Designing a nanobody against a GIY-YIG nuclease family protein

A surface that mixes greasy side chains, backbone polar groups and charges poses a chemical problem: a binder must cover the nonpolar parts while replacing the hydrogen bonds to water that it displaces. Here that surface belongs to a GIY-YIG nuclease family protein, and the binder is a nanobody. Every structure and outcome below is a prediction, and none comes from a binding experiment.

The target sequence: MGQSQWYVYLLRGRQRRFYCGITTDLERRVWEHNNDQSRASKCAWACRPLVLVWSTPAESRAEASRIEARIKRLRRPQKQQLVKGELQLKDLTG

The starting nanobody: EVQLVESGGGLVQAGDSLRLSCTASGRTLSGYWVAWFRQAPGKEREFVSVIVFGVGLTDYADSVRGRFSISADSAKNTVYLQMNSLKPEDTAVYYCAVTESGGFAGVRSGKADFHWGQGTQVTVSS

Folding the sequences together gives this model.
């Protein structure tokens, strides 16, 4: 039984590169990207160390995937605005 | 809708400790960014600390790092701010604030879409 709460997250790595993903366990996933090459994405692994810089809960995996896709389409300046609170998730939906 | 109730403020002497509480009702805080801000008379509200509820990641303003500790109790839907080694400059109204979608930078700047509590007064006499 465990958590069914989905999250969308944004990590920042070396050279201010961003990685976006979804998970049911934020702390475990951040740890995996930094410490377990077999479970990390290739991009995230190459950009270590990674720091959680933004997250939001989602109602379902499908919703999390939709939000992830929208965030992945943002250019780096827009991702930075999202992280700084200058751009809100609600402004991206629609 | 979420309702926030801060408590634990009071009058203490420099060097003393206090623990502030922020209890939410109406909604579980799991996955929310929960922050403390403070505002001294005549000054702008400033960031104190943040925790990602249920996750446990934290950040602190430089002025309180090493003295204050933020923590969460998921069963009580409550966030605590343990304030040790209090100084007169810590005197302020302390506010709890929550947002679903956030980041450390957005929280620190106060620009996140927060729901705010009513505040609790902390007064530190020398």
């Amino acid at each position: 039984m465990g958590q069914s709460q989905w999250y969308v997250y944004l990590l920042r790595g070396r050279q201010r590169r961003f990685y976006c993903g979804i998970t049911t366990d934020l702390e475990r996933r951040v740890w995996e990207h930094n410490n377990d090459q077999s479970r990390a994405s290739k991009c995230a692994w190459a950009c270590r160390p990674l720091v959680l810089v933004w997250s939001t809960p989602a109602e379902s995996r499908a919703e999390a995937s939709r939000i992830e896709a929208r965030i992945k389409r943002l250019r780096r300046p827009q991702k930075q605005q999202l992280v700084k609170g200058e751009l809100q998730l609600k402004d991206l939906t629609g | 809708e979420v309702q926030l109730v801060e408590s634990g403020g009071g009058l203490v002497q420099a060097g003393d400790s206090l623990r502030l509480s922020c209890t939410a009702s109406g909604r579980t805080l799991s996955g929310y960014w929960v922050a403390w801000f403070r505002q001294a008379p005549g000054k702008e509200r400033e960031f104190v600390s943040v925790i990602v509820f249920g996750v446990g990641l934290t950040d602190y303003a430089d002025s309180v790092r090493g003295r204050f500790s933020i923590s969460a109790d998921s069963a009580k839907n409550t966030v605590y701010l343990q304030m040790n080694s209090l100084k007169p400059e810590d005197t302020a109204v302390y506010y709890c604030a929550v947002t679903e979608s956030g980041g450390f930078a957005g929280v620190r700047s106060g620009k996140a879409d927060f729901h705010w509590g009513q505040g609790t007064q902390v007064t530190v006499s020398s």

Residues are numbered sequentially along each chain, without an antibody numbering scheme. All mutations are in the binder, and each mutant is built on and compared with the running best, initially the starting design.

At the outset, the binder's CDR1 and CDR2 loops meet a target strand running from Val51 to Pro57, along with nearby Tyr7, Leu26 and Glu27. CDR3 touches the same strand and reaches the end of a helix at target Val83 and Lys84, and the residues beyond.

What happens when CDR3 takes glycine 106 to leucine and aspartate 113 to glutamate? The mutant ranks about level with the running best and is set aside. Leu106 keeps glycine's backbone hydrogen bond to target Val83. The longer Glu113 gives up the salt bridge to target Lys90 and only grazes Gln88, while binder Ser30 loses its hydrogen bond to target Tyr7.

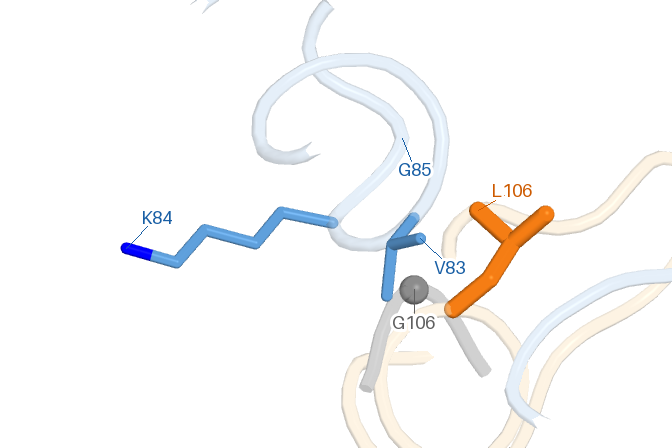
Glycine 106 to leucine near target Val83, Lys84 and Gly85, with the old side chain gray, the new one orange and the target's residues blue. These views use one predicted model apiece and draw its polar contacts as dashes; the description keeps to bonds found in a majority of the models.

How does glycine 106 to glutamate fare alone? The rank hardly moves, so the running best stands. Glu106 retains the backbone bond to target Val83 and rests against Lys84 and Gly85, while the bonds from binder Ser30 and Asp113 disappear. This position apparently has room for a side chain.

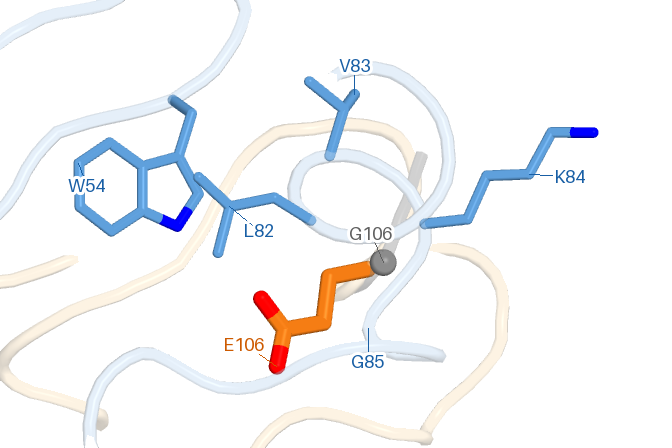
Glycine 106 to glutamate, with target Trp54 and Leu82 through Gly85.

What about arginine 27 to lysine in CDR1, with glycine 102 to leucine in CDR3? This pair ranks lower and is dropped. The binder can no longer be placed reliably on the target. Arg27 had no lasting contact, whereas Gly102 made a backbone hydrogen bond with target Ser55, so crowding at 102 is the likelier cause, though the pair cannot prove it.

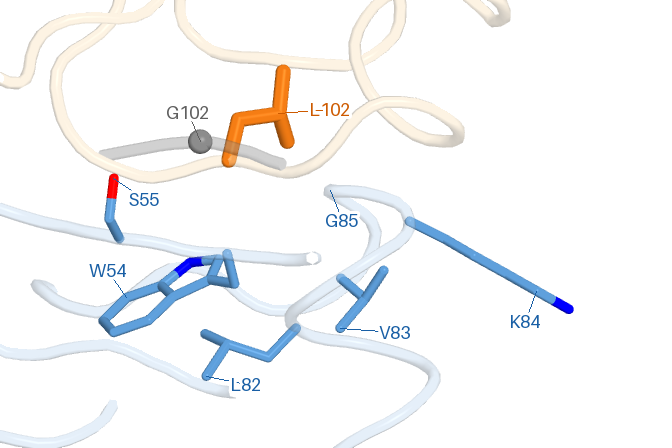
Glycine 102 to leucine, with target Trp54, Ser55 and Val83.

Does phenylalanine 104 to glycine, in CDR3, make a difference? The rank is essentially unchanged, and phenylalanine stays. It only brushed target Leu52 and Val53, and glycine still brushes Val53, although the binder's Ser30 bond is lost. The ring seems to contribute little.

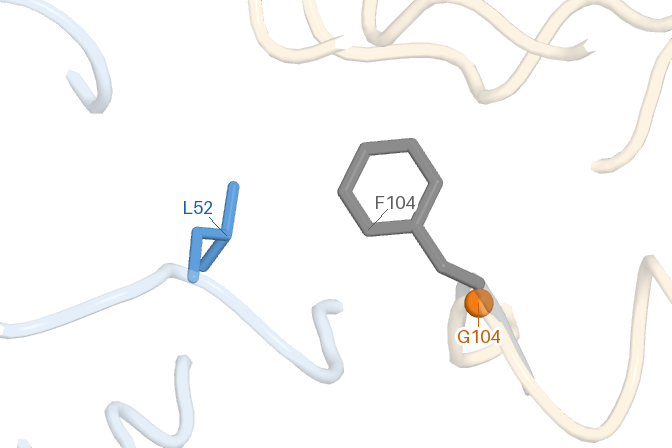
Phenylalanine 104 to glycine beside target Leu52.

Where do glycine 102 to asparagine and glycine 103 to alanine leave the design? It ranks far lower, with no dependable binding mode, and is discarded. Gly102 bonded to the backbone of target Ser55, and Gly103 lay lightly against target Val53, Trp54 and Val83. Glycine permits close approach and unusual backbone angles, either of which this stretch may need.

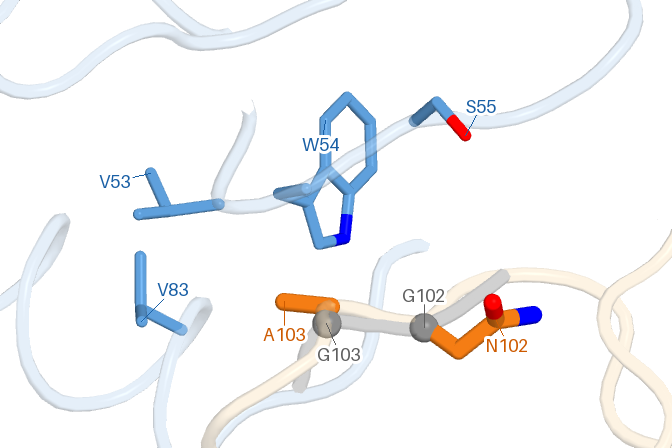
Glycine 102 to asparagine and glycine 103 to alanine, with target Val53, Trp54, Ser55 and Val83.

What follows from glycine 103 to isoleucine with phenylalanine 104 to tyrosine? The mutant ranks much lower and is not kept. The light contacts of both positions give way to an uncertain placement of the whole binder. Since 104 tolerated losing its ring, suspicion falls on the branched side chain at 103, although tyrosine's hydroxyl is not tested separately.

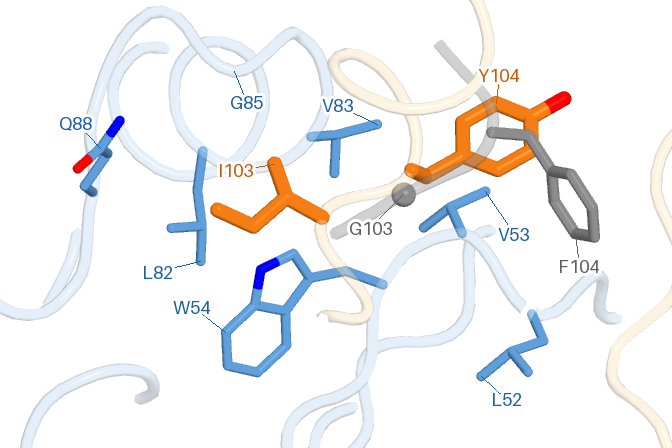
Glycine 103 to isoleucine and phenylalanine 104 to tyrosine, with target Leu52, Val53, Trp54 and Val83.

How does CDR3 respond to serine 101 to tyrosine and glycine 102 to phenylalanine? It yields a far lower rank, and the pair is rejected. Ser101 hydrogen-bonded to target Thr56 and Gly102 to Ser55, but now no credible complex emerges. Adjacent rings are plausibly too bulky for a loop lying so near the strand.

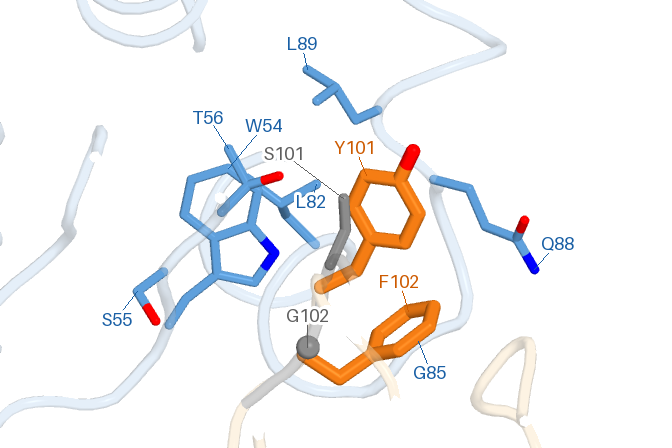
Serine 101 to tyrosine and glycine 102 to phenylalanine, with target Trp54, Ser55 and Thr56.

What is the effect of glycine 31 to threonine in CDR1 and alanine 105 to arginine in CDR3? The designs rank about equally, leaving the running best in place. Thr31 turns glycine's glancing contacts into packing against target Gln5 and Pro57. Arg105 adds target Val83 to alanine's contact with Lys84, but brings positive charge near both Lys84 and Arg12. Binder Ser30, Trp33 and Leu57 lose contacts, so gains and losses may cancel.

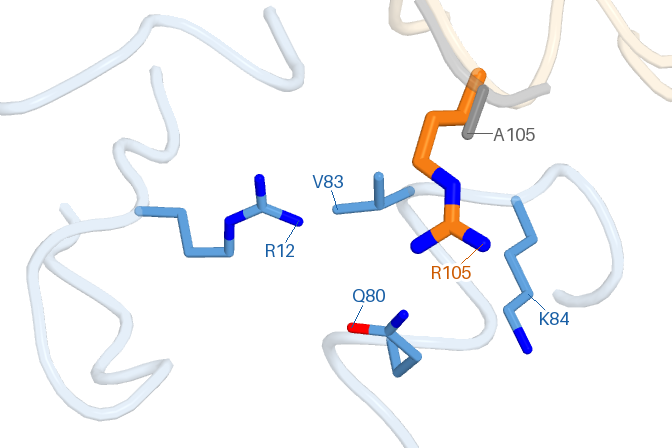
Alanine 105 to arginine among target Arg12, Gln80, Val83 and Lys84.

And glycine 31 to aspartate with glycine 103 to proline? The rank falls far lower, and neither is retained. Both glycines touched the target lightly, and without them the binder's position is unresolved. Proline restricts the backbone, which may not suit 103, but the new charge at 31 could contribute.

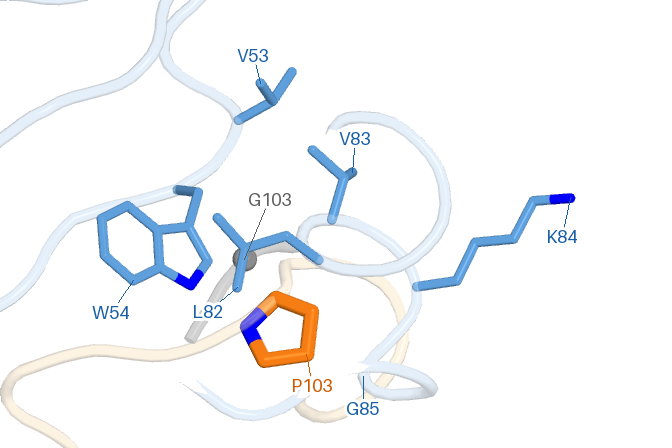
Glycine 103 to proline, with target Val53, Trp54 and Val83.

What do serine 101 to threonine and lysine 111 to arginine do in CDR3? This mutant ranks far higher and becomes the running best. Thr101 preserves the hydrogen bond to target Thr56 and, with its extra methyl group, packs against Trp54 and Thr56. Arg111 keeps lysine's contact with target Gly85 and salt bridge to Glu86, lies against Glu86, and exchanges a backbone bond to Gln88 for a hydrogen bond to the backbone of Lys84. Either mutation could drive the gain, which comes despite losing the binder's Ser30 and Asp113 bonds.

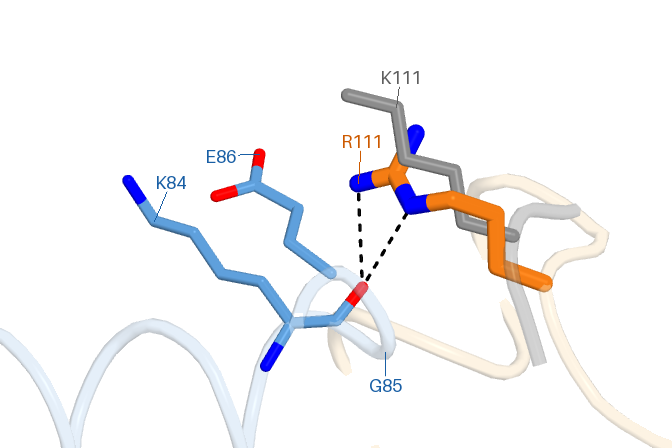
Lysine 111 to arginine beside target Lys84, Gly85 and Glu86.

How does leucine 57 to serine, in CDR2, compare? It ranks higher and joins the running best. By now Leu57 only skims target Leu52, and serine makes no persistent contact. The contacts do not explain the gain, though a polar residue may suit a largely exposed position.

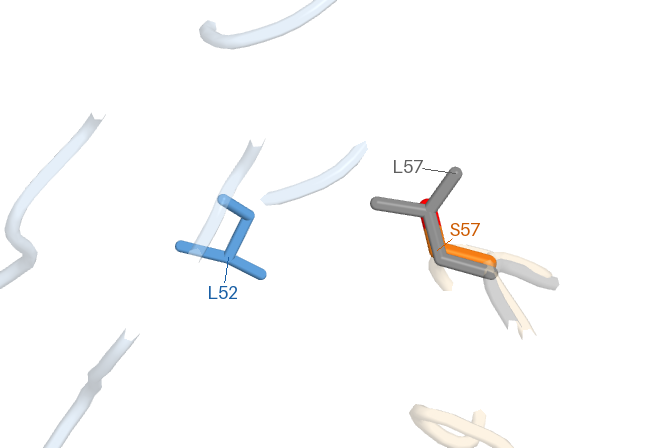
Leucine 57 to serine near target Leu52.

What comes of tryptophan 33 to tyrosine in CDR1 and valine 52 to arginine in CDR2? The result ranks far lower, lacks a trustworthy binding mode and is abandoned. Trp33 covered target Leu52, Val53 and Trp54 and hydrogen-bonded to Ser55, while binder Val52 sat against target Leu52. A smaller ring and an added charge may both suit this greasy patch poorly.

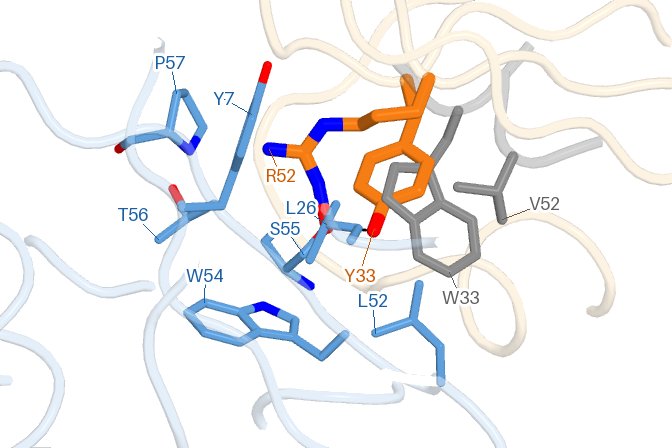
Tryptophan 33 to tyrosine and valine 52 to arginine, with target Leu52, Trp54 and Ser55.

What about tryptophan 33 to phenylalanine with phenylalanine 104 to aspartate? Much lower is where this mutant ranks, so it goes no further. Phe33 has no hydrogen-bonding group and merely grazes the target strand. Asp104 gains a salt bridge to target Arg12, plus a backbone bond and packing with Val53, yet these apparently cannot offset the loss of tryptophan.

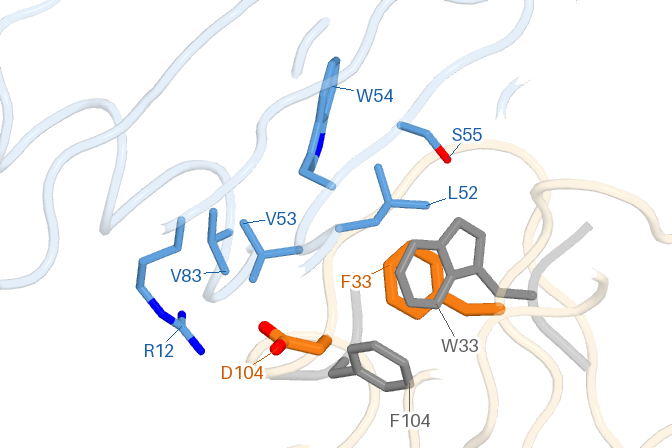
Tryptophan 33 to phenylalanine and phenylalanine 104 to aspartate, with target Arg12 and Leu52 through Ser55.

How do valine 52 to leucine and arginine 111 to leucine fare? They rank lower and are left behind. The binder's new Leu52 still meets target Leu52, but binder Trp33 and Val55 lose some packing. Leu111 touches only target Gly85, forfeiting the bonds to Lys84 and Glu86. Either change could be responsible.

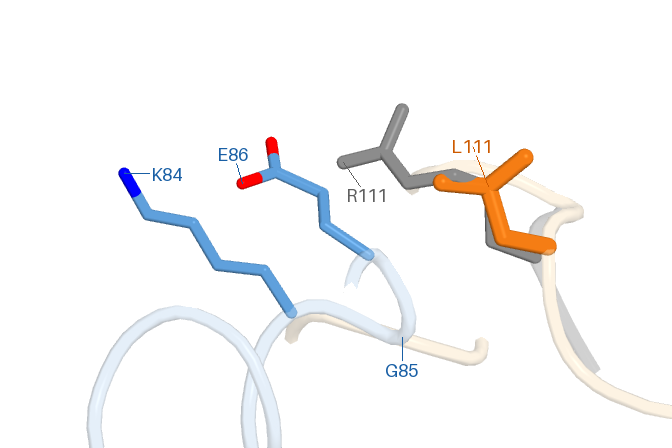
Arginine 111 to leucine beside target Lys84, Gly85 and Glu86.

What does tryptophan 33 to tyrosine do by itself? It ranks far lower, so tryptophan remains. Tyrosine keeps a hydrogen bond to target Ser55 but loses the packing across Leu52, Val53 and Trp54. This single mutation suggests that the breadth of tryptophan's double ring matters, beyond its ability to donate a hydrogen bond.

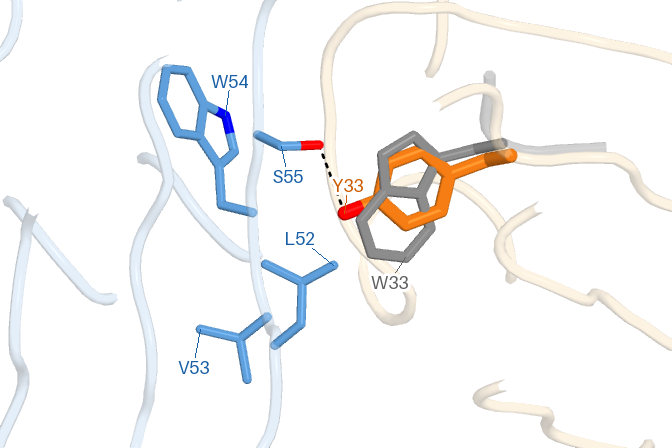
Tryptophan 33 to tyrosine, with target Leu52 through Ser55.

What if tryptophan 33 to tyrosine comes with glutamate 100 to arginine in CDR3? The mutant again ranks far lower and is discarded. Arg100 keeps glutamate's contact with target Pro57 and adds a salt bridge to Glu59, while binder Arg111 trades its bond to target Lys84 for one to Gln88. Tyr33 bonds to target Ser55, including its backbone, but the missing packing probably dominates.

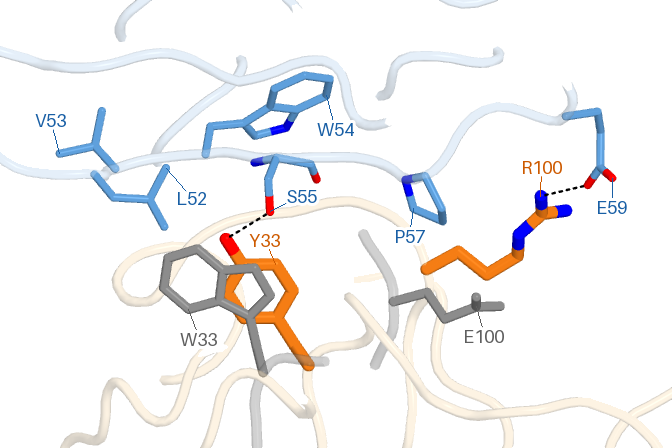
Tryptophan 33 to tyrosine and glutamate 100 to arginine, with target Trp54, Ser55, Pro57 and Glu59.

Where does glutamate 100 to aspartate with glycine 102 to tyrosine land? It ranks much lower and is dropped. Glu100 lay against target Pro57 and Gly102 bonded to Ser55, but the mutant finds no convincing placement. That echoes the other replacements of Gly102, although the shorter acid may share the blame.

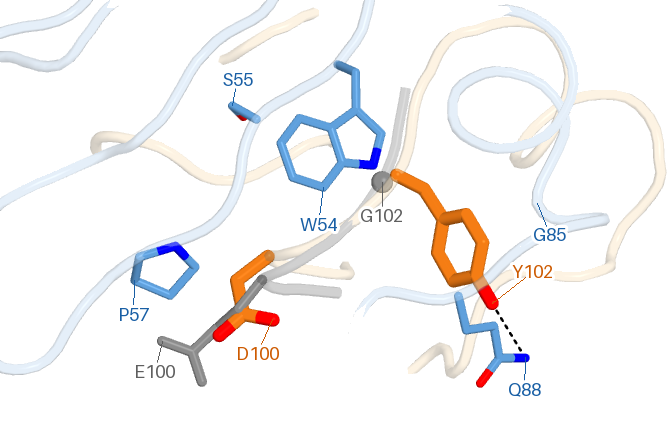
Glutamate 100 to aspartate and glycine 102 to tyrosine, with target Trp54, Ser55 and Pro57.

What results from glutamate 100 to leucine and glycine 106 to leucine? The pair ranks higher and becomes the running best. Leu100 keeps the contact with target Pro57, plausibly a better partner for hydrocarbon than for an acid. Leu106 exchanges the backbone bond to target Val83 for packing on Gly85, and binder Val55, Thr101 and Arg111 shed some packing. Leu106 appeared earlier without a gain, which hints at Leu100, but that was in a different background.

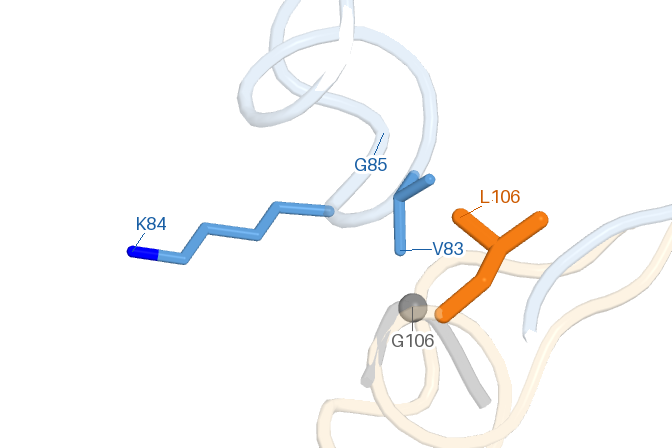
Glycine 106 to leucine near target Val83, Lys84 and Gly85.

How do threonine 101 to leucine and alanine 105 to tyrosine compare? They rank lower and are not adopted. Leu101 packs against target Trp54 and Thr56 but cannot make threonine's hydrogen bond to Thr56. Tyr105 touches the same target Val83 and Lys84 as alanine. The lost hydroxyl at 101 is a plausible cause, though not an isolated one.

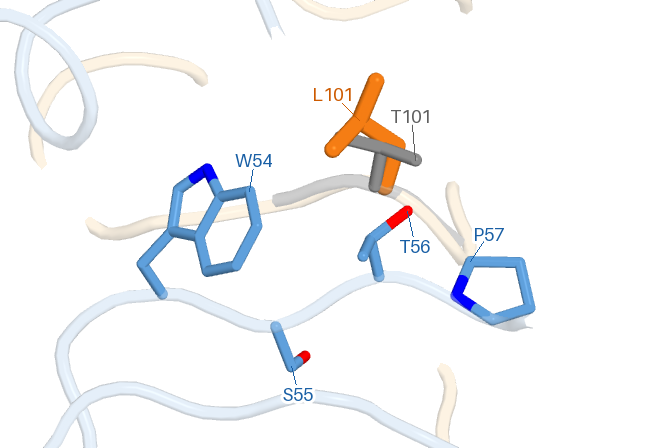
Threonine 101 to leucine, with target Trp54 through Pro57.

The best design overall carries serine 101 to threonine, lysine 111 to arginine, leucine 57 to serine, glutamate 100 to leucine and glycine 106 to leucine. It ranks far higher than the start, and its interface is predicted with confidence.

Its sequence: EVQLVESGGGLVQAGDSLRLSCTASGRTLSGYWVAWFRQAPGKEREFVSVIVFGVGSTDYADSVRGRFSISADSAKNTVYLQMNSLKPEDTAVYYCAVTLTGGFALVRSGRADFHWGQGTQVTVSS

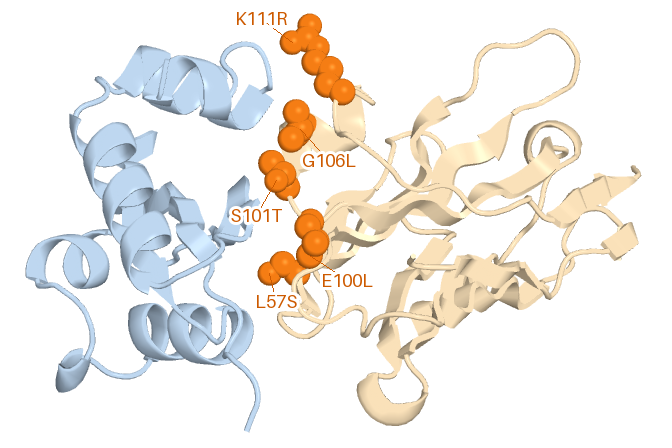
The whole final complex, with the target pale blue, the binder pale orange and side chains that differ from the start as orange spheres.

The predictions favor a binder that lies closely along the target strand from Leu52 to Pro57. Binder Trp33 has the clearest support, supplying both broad packing and a hydrogen bond to target Ser55. Binder Val52 and Val55 add nonpolar contacts with target Leu52 and with Leu26 and Glu27, respectively. In CDR3, the favored pattern is leucine at 100 against target Pro57, a small hydroxyl-bearing residue at 101 for target Thr56, and glycines at 102 and 103, with the backbones of 102 and 104 bonding to the strand.

Near the target's helix end, alanine suffices at binder position 105, leucine fits at 106, and arginine at 111 bonds to the backbone of target Lys84. Away from firm contact, position 57 prefers serine to leucine. The predictions argue against smaller rings at 33 and, with less certainty because those mutations came in pairs, against any side chain at 102 or 103 and nonpolar replacements at 101 or 111. New salt bridges elsewhere do not rescue a design that gives up the tryptophan.